# Reshaping a nanobody against a putative nickel-responsive regulator

Our starting design is a nanobody that sits against a largely helical face of a putative nickel-responsive regulator from Pseudomonadota. Every structure and binding outcome here is predicted, not measured.

Target: MQRITLSIDDDLADFFVRYAEERGYRNRSEAMRDILRNLASRKELEDPAPGTLCVGVASYIYDHHERQLAMRLTELQHEHGDLVISQMHAHVNGDDCLETVFLRGPVEAVRGFADALVAEPGVRHGHVNIIPAEKSEYARHEHGHVHRHADGTVHSHG

Starting nanobody: QVQLVESGGALVQPGGSLRLSCAASGFTSPPVLVRWYRQAPGKEREWVAGMSFINGGTSYEDSVKGRFTISRDDARNTVYLQMNSLKPEDTAVYYCNVFAGQHYWGQGTQVTVSS

Modelled complex:
Amino acid sequence: MQRITLSIDDDLADFFVRYAEERGYRNRSEAMRDILRNLASRKELEDPAPGTLCVGVASYIYDHHERQLAMRLTELQHEHGDLVISQMHAHVNGDDCLETVFLRGPVEAVRGFADALVAEPGVRHGHVNIIPAEKSEYARHEHGHVHRHADGTVHSHG
Amino acid sequence: QVQLVESGGALVQPGGSLRLSCAASGFTSPPVLVRWYRQAPGKEREWVAGMSFINGGTSYEDSVKGRFTISRDDARNTVYLQMNSLKPEDTAVYYCNVFAGQHYWGQGTQVTVSS
Repeated sequence: MQRITLSIDDDLADFFVRYAEERGYRNRSEAMRDILRNLASRKELEDPAPGTLCVGVASYIYDHHERQLAMRLTELQHEHGDLVISQMHAHVNGDDCLETVFLRGPVEAVRGFADALVAEPGVRHGHVNIIPAEKSEYARHEHGHVHRHADGTVHSHG
Repeated sequence: QVQLVESGGALVQPGGSLRLSCAASGFTSPPVLVRWYRQAPGKEREWVAGMSFINGGTSYEDSVKGRFTISRDDARNTVYLQMNSLKPEDTAVYYCNVFAGQHYWGQGTQVTVSS
């Protein structure tokens, strides 16, 4: 673990202290580590090489009585079935559903599709989390271990 | 900066055909989806057809399947809606919508199907 010393403007230092307290961090170092971890994850998403494999999570709330909206969300997922790993659907209340869609593929396709889902008119509280999975242990193990025996077909999905 | 301009709307007889165009320019984010919507007087805007820029897939609302075809011309940055076998029920203002980081809308073009 390294020790780093920073000089920060008084107003920013006050903001950081309030931020840490409001979120229940035990100390400023814990808060800073969490901020940096999230920033590092976001930076990797912003700078991936084209075709970098990733996984993604898109979550959102919509009124399930809006038939056109429900139909468009279904059509989007069906049309992009090559990107969709799975989905979870939950009733939040009498009108609202939470939907969470798990994605995989090239980062540009996953980002584009996830953004389209959460930006669908009528969708509320949309959030997209993209996690790079380039050269991960899972990717190598899938290539070397999956039942893709003599069929010659690698998992030819993004 | 972003501009979507629909054209090709006209008055046609039942059974006739039209091709609508949506010319696109000024995008700073890559387009992801394009869709056609329509709105008849006194009704809500409804989705008609869509195309994915990710995989080229197309989809259609049930009442237009087999009659309408969405396509694009990349050289002209233009998306088309070919509408065949038009019915009076197809009368509406037709709107182009593109998602590229956010949703952009054109001004609409009027299609009227009447004898």

Numbering runs sequentially along each chain. In CDR1, Val32 touches target Gly112, Leu33 meets target Leu76 and Ala116, and Arg35 forms a salt bridge with target Glu120. Framework Trp47 lies against target Met71 and Arg72. In CDR2, Ser52, Ile54 and Asn55 gather around target Glu79 and His80, while CDR3's Phe99 and His103 reach target Ala119.

Each candidate is made from, and compared with, the parent sequence, our best design so far.

## V32F+H103N

Does V32F+H103N compromise binding? Yes, predicted binding weakens. In the parent, Val32 touches target Gly112, and His103 hydrogen-bonds to the backbone of target Ala119. Phenylalanine may crowd the helix, but the candidate has no reliable pose to confirm this.

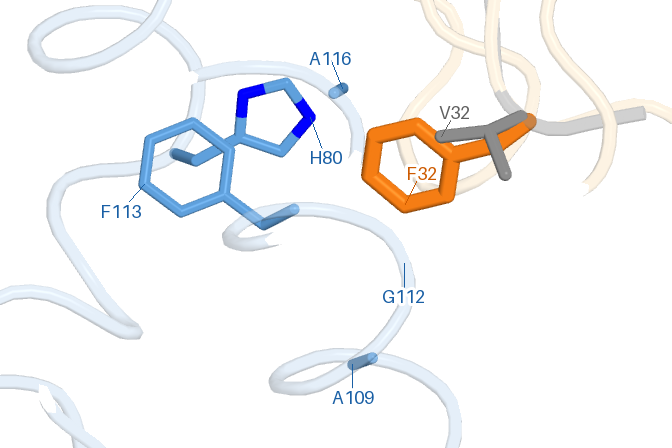
V32F near target Gly112, with the old side chain gray, the new orange and target residues blue. The close-ups each come from a single predicted structure, whose polar contacts are dashed; some don't hold up in repeat predictions, and the text doesn't count them.

## S29G+I54F

If we make S29G+I54F, do we lose affinity? No, we are predicted to gain it. Position 29 has no steady contact before or after. Phe54 keeps isoleucine's contacts with target His80 and Ala109 but loses Phe113. Binder Leu33 gains packing against target His80, and Ser52 against target Glu79, while His103 loses its hydrogen bond. The new packing may outweigh the losses. Both mutations enter the parent sequence.

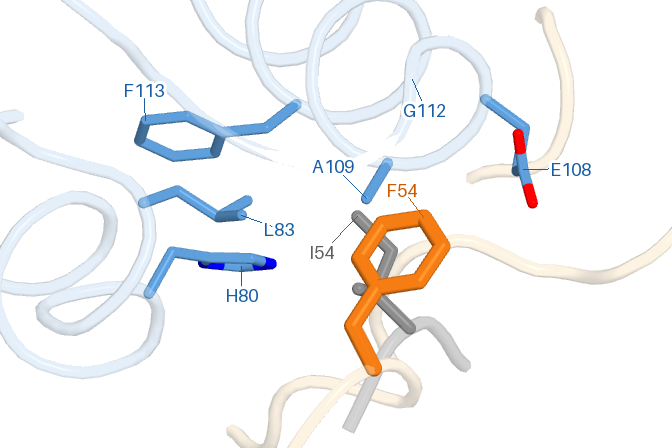
I54F beside target His80, Ala109 and Phe113.

## S52Q+F54L

Before we order S52Q+F54L, does it hurt binding? Yes, predicted binding suffers badly. Ser52 hydrogen-bonds to target His80, which Phe54 also touches. The longer glutamine may not fit there, though the candidate cannot be placed with confidence.

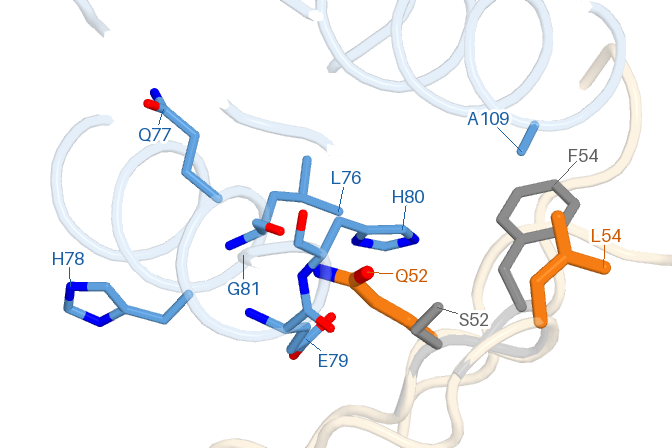
S52Q+F54L overlaid on the parent's pose, near target Glu79 and His80.

## L33P+F54I

Can you tell whether L33P+F54I compromises binding? It does, severely, in the prediction, leaving no dependable pose. Leu33 and Phe54 both contact target His80, and Leu33 also covers target Leu76. Proline could sacrifice that coverage and distort the backbone.

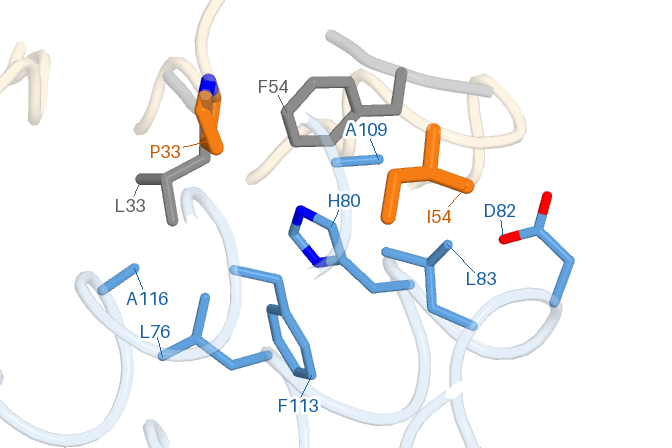
L33P+F54I on the parent's pose, near target Leu76 and His80.

## L33E+H103Q

Do we lose affinity with L33E+H103Q? Yes, predicted affinity falls sharply, and placement becomes uncertain. His103 only grazes the target, so the likelier cost is putting a charge where Leu33 meets hydrophobic target Leu76.

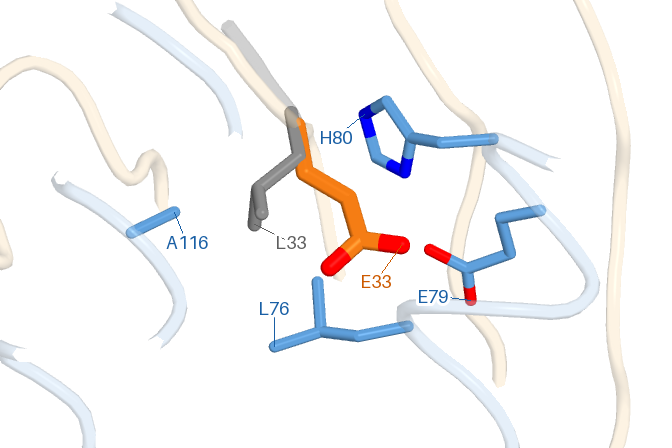
L33E on the parent's pose, near target Leu76.

## S52T+F54L

Before S52T+F54L goes on the order sheet, is it harmful? Yes, modelled binding is far weaker, with no settled pose. Threonine keeps Ser52's hydroxyl but adds bulk near target Glu79 and His80. Leucine again replaces the ring against target Ala109, so either mutation could be responsible.

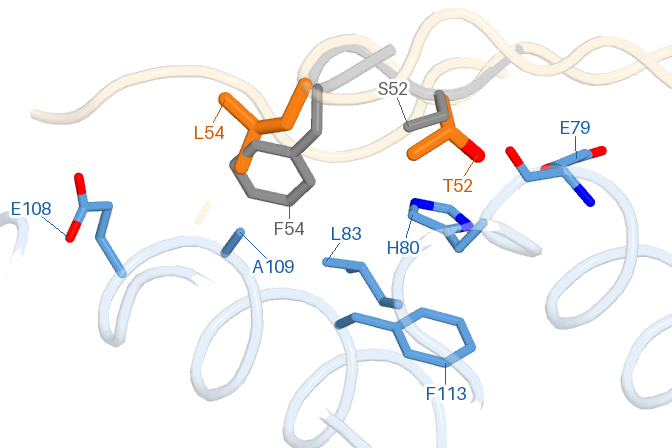
S52T+F54L on the parent's pose, near target His80 and Ala109.

## N55L+S59K

Is binding compromised by N55L+S59K? Yes, the predicted loss is large. Asn55 hydrogen-bonds to target Asp82, and Ser59 to target Glu79. Leucine's side chain cannot make such bonds, and lysine may be too long despite its complementary charge. No convincing pose emerges.

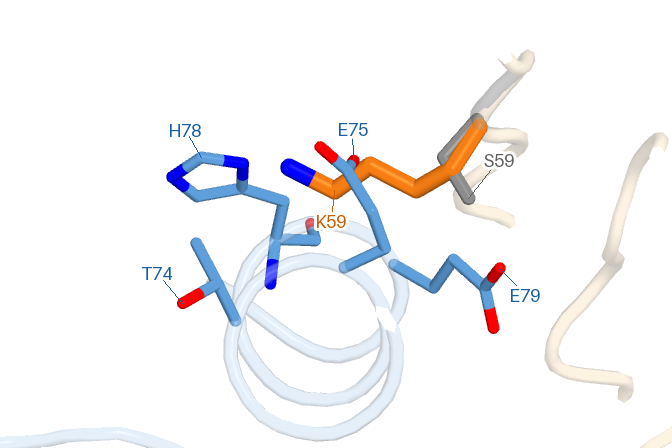
S59K on the parent's pose, near target Glu75 and Glu79.

## G57S+S59N

If we make G57S+S59N, does affinity drop? Yes, computed affinity drops steeply. Gly57 brushes target Glu79, while Ser59 nestles against target Glu75 and Glu79. Both replacements are larger, suggesting crowding, although their contacts are uncertain.

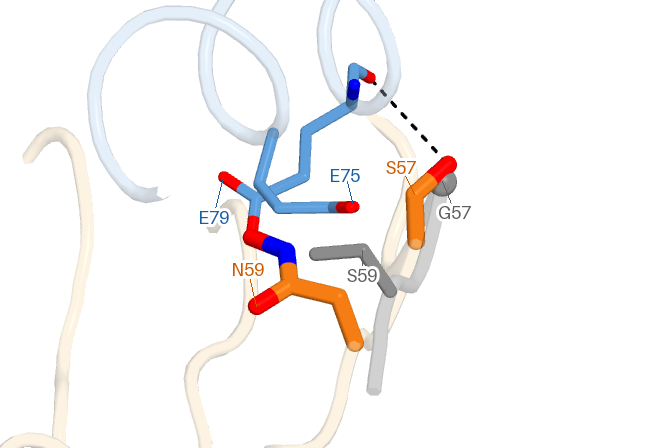
G57S+S59N beside target Glu75 and Glu79.

## V32I+N55L

Suppose we order V32I+N55L: does binding suffer? Yes, it is predicted to suffer greatly, and the pose is unresolved. Isoleucine enlarges the side chain facing target Gly112, while leucine forfeits Asn55's hydrogen bond to target Asp82. Losing that polar partner is a plausible cost.

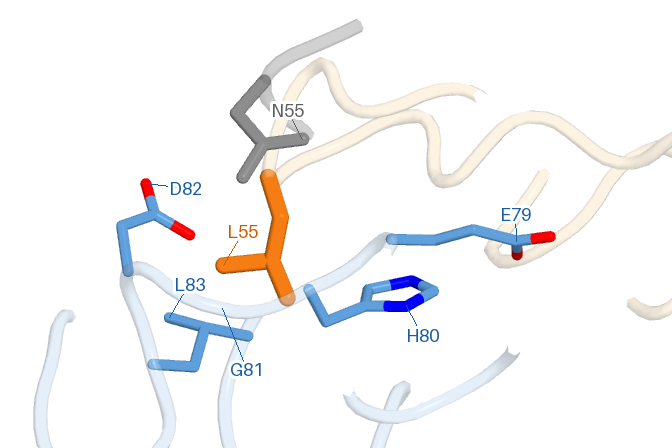
N55L on the parent's pose, near target Asp82.

## L33F+F54I

Does L33F+F54I compromise binding? It doesn't; predicted binding strengthens. Phe33 keeps leucine's contact with target Leu76 and trades target His80 for Ala116. Ile54 retains target His80 and Ala109 and adds Leu83, while binder Arg35 now leans on target Arg72. Since F54I also accompanied L33P, the contrast between those candidates comes from position 33, where a ring probably fills the hydrophobic patch. This becomes the parent sequence.

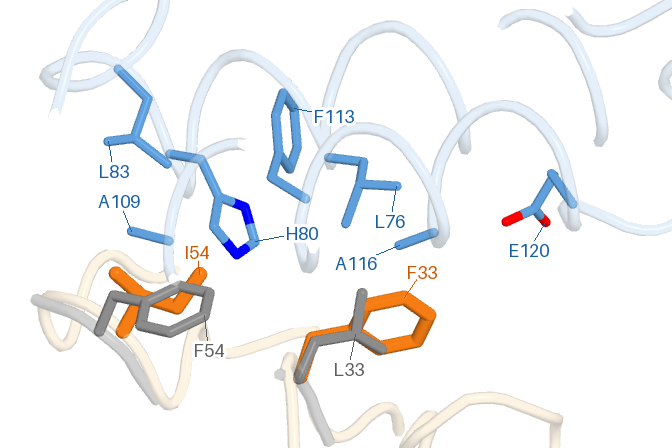
L33F+F54I among target Leu76, Leu83 and Ala116.

## V32I+N55T

Does V32I+N55T cost us affinity? No, predicted affinity rises. Ile32 touches target Gly112 as valine does. Thr55 keeps asparagine's hydrogen bond to the backbone of target Glu79, gives up target Asp82 and gains packing against target His80. Threonine may succeed by combining polarity with compact packing, though V32I+N55L had a different parent, which clouds the comparison. Both mutations carry forward.

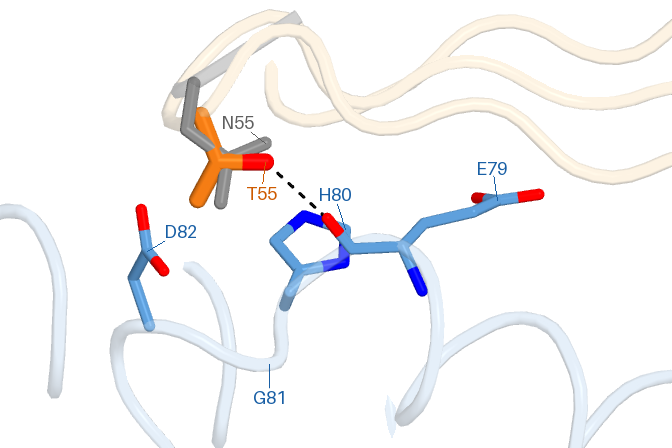
N55T beside target Glu79, His80 and Asp82.

## R35T+S59G

Before we order R35T+S59G, does it hurt? Yes, predicted binding suffers heavily, with no trustworthy pose. Removing Arg35 should ease repulsion from target Arg72, but sacrifices the salt bridge to target Glu120. Glycine also removes Ser59's hydrogen bond to target Glu79. These losses probably dominate.

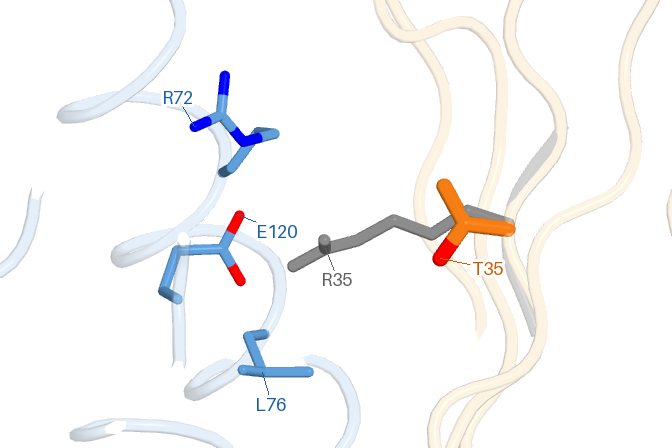
R35T on the parent's pose, near target Arg72 and Glu120.

## F33Y+S52G

Would you say F33Y+S52G compromises binding? It does; modelled binding is much weaker, and the placement doubtful. Tyrosine brings a hydroxyl toward nonpolar target Leu76 and Ala116, while glycine deletes Ser52's hydrogen bond to target His80. Both could contribute.

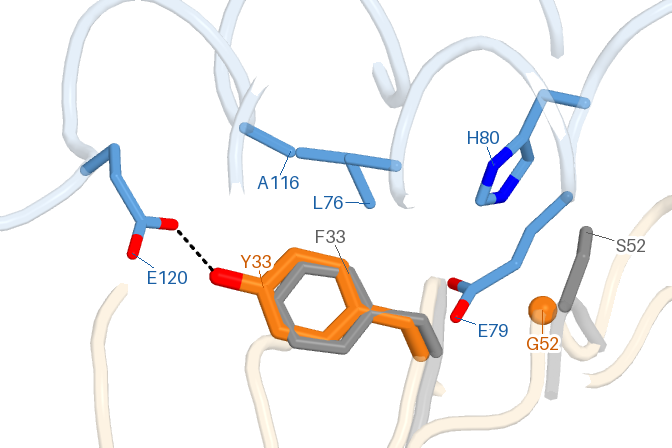
F33Y+S52G near target Leu76, His80 and Ala116.

## F33P+I54G

If we make F33P+I54G, do we lose affinity? Yes, expected affinity plunges, and no clear pose remains. Phe33 covers target Leu76 and Ala116, and Ile54 covers target His80, Leu83 and Ala109. Shrinking both probably strips away central hydrophobic packing.

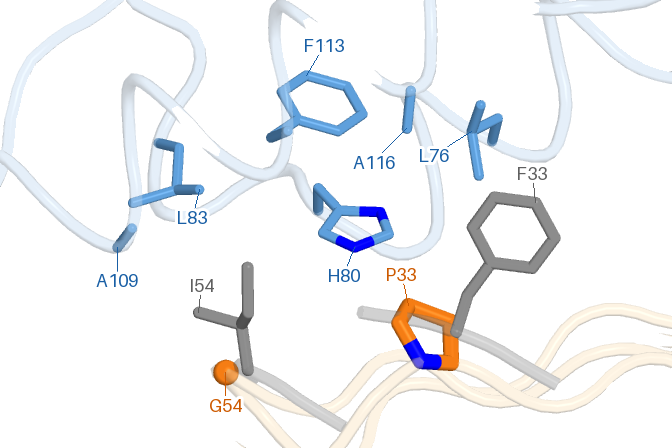
F33P+I54G on the parent's pose, near target Leu76 and Leu83.

## F33Y+I54W

With F33Y+I54W up for ordering, should we expect harm? Yes, predicted binding declines. Tyr33 preserves the contacts with target Leu76 and Ala116. Trp54 keeps target Ala109 but exchanges His80 and Leu83 for Glu108, suggesting it is too bulky for isoleucine's niche.

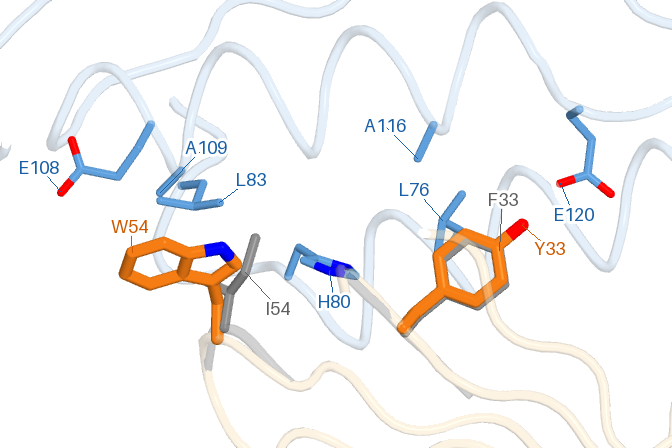
F33Y+I54W near target Leu76, Glu108 and Ala109.

## I32S+F99I

Does I32S+F99I compromise binding? Yes, the prediction is far worse. Ile32 meets target Gly112, and Phe99 spreads across target Asp115, Ala116 and Ala119. Smaller replacements may leave that helix poorly covered, though their positions are unresolved.

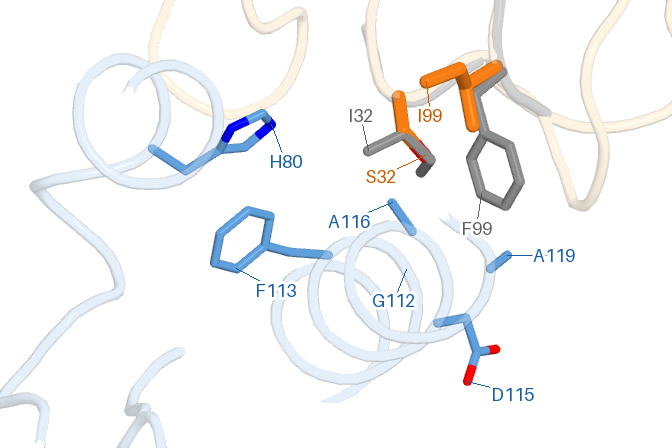
I32S+F99I on the parent's pose, near target Gly112 and Ala119.

## G50A+T58L

Do we give up affinity with G50A+T58L? Yes, computed affinity falls a long way, without a reliable pose. Gly50 and Thr58 only skim the target around its Glu79, so the contacts do not explain this result.

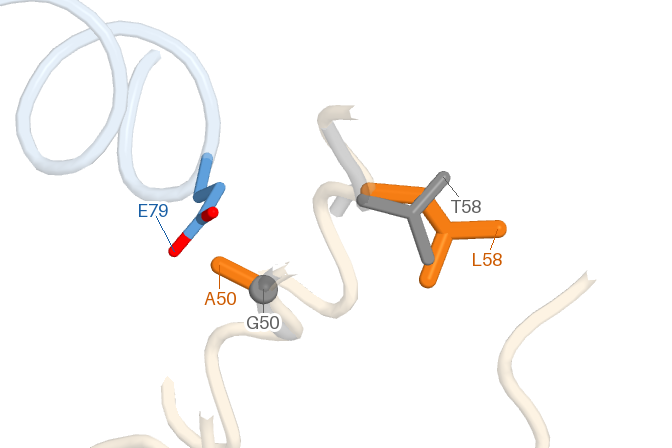
G50A+T58L on the parent's pose, near target Glu79.

## What does this target want?

The best design carries S29G+V32I+L33F+N55T, with position 54 back at isoleucine. It is predicted to bind far better than the start, with moderate confidence in its interface.

Final nanobody: QVQLVESGGALVQPGGSLRLSCAASGFTGPPIFVRWYRQAPGKEREWVAGMSFITGGTSYEDSVKGRFTISRDDARNTVYLQMNSLKPEDTAVYYCNVFAGQHYWGQGTQVTVSS

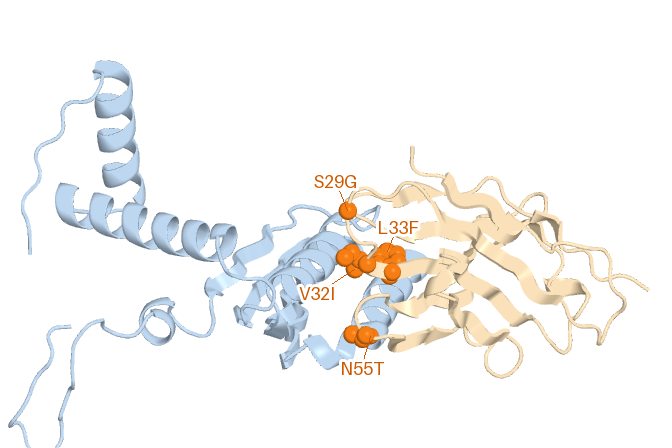
The final complex, target pale blue and binder pale orange, with side chains that differ from the start as orange spheres.

The predictions favor hydrophobic side chains sized to the target's helices: Ile32 over target Gly112, Phe33 against target Leu76 and Ala116, Ile54 beside target Leu83, and Phe99 across target Ala116 and Ala119. Around target Glu79 and His80, they favor small hydrogen-bonding residues, namely the binder's Ser52, Thr55 and Ser59. Arg35 supplies the salt bridge to target Glu120, and framework Tyr37 and Trp47 rest on target Arg72.

Because mutations come in pairs, the cautions are inferences. The predictions lean against proline or glutamate at binder position 33, glycine, leucine or tryptophan at 54, leucine at 55, and replacing Arg35, Ser52 or Ser59.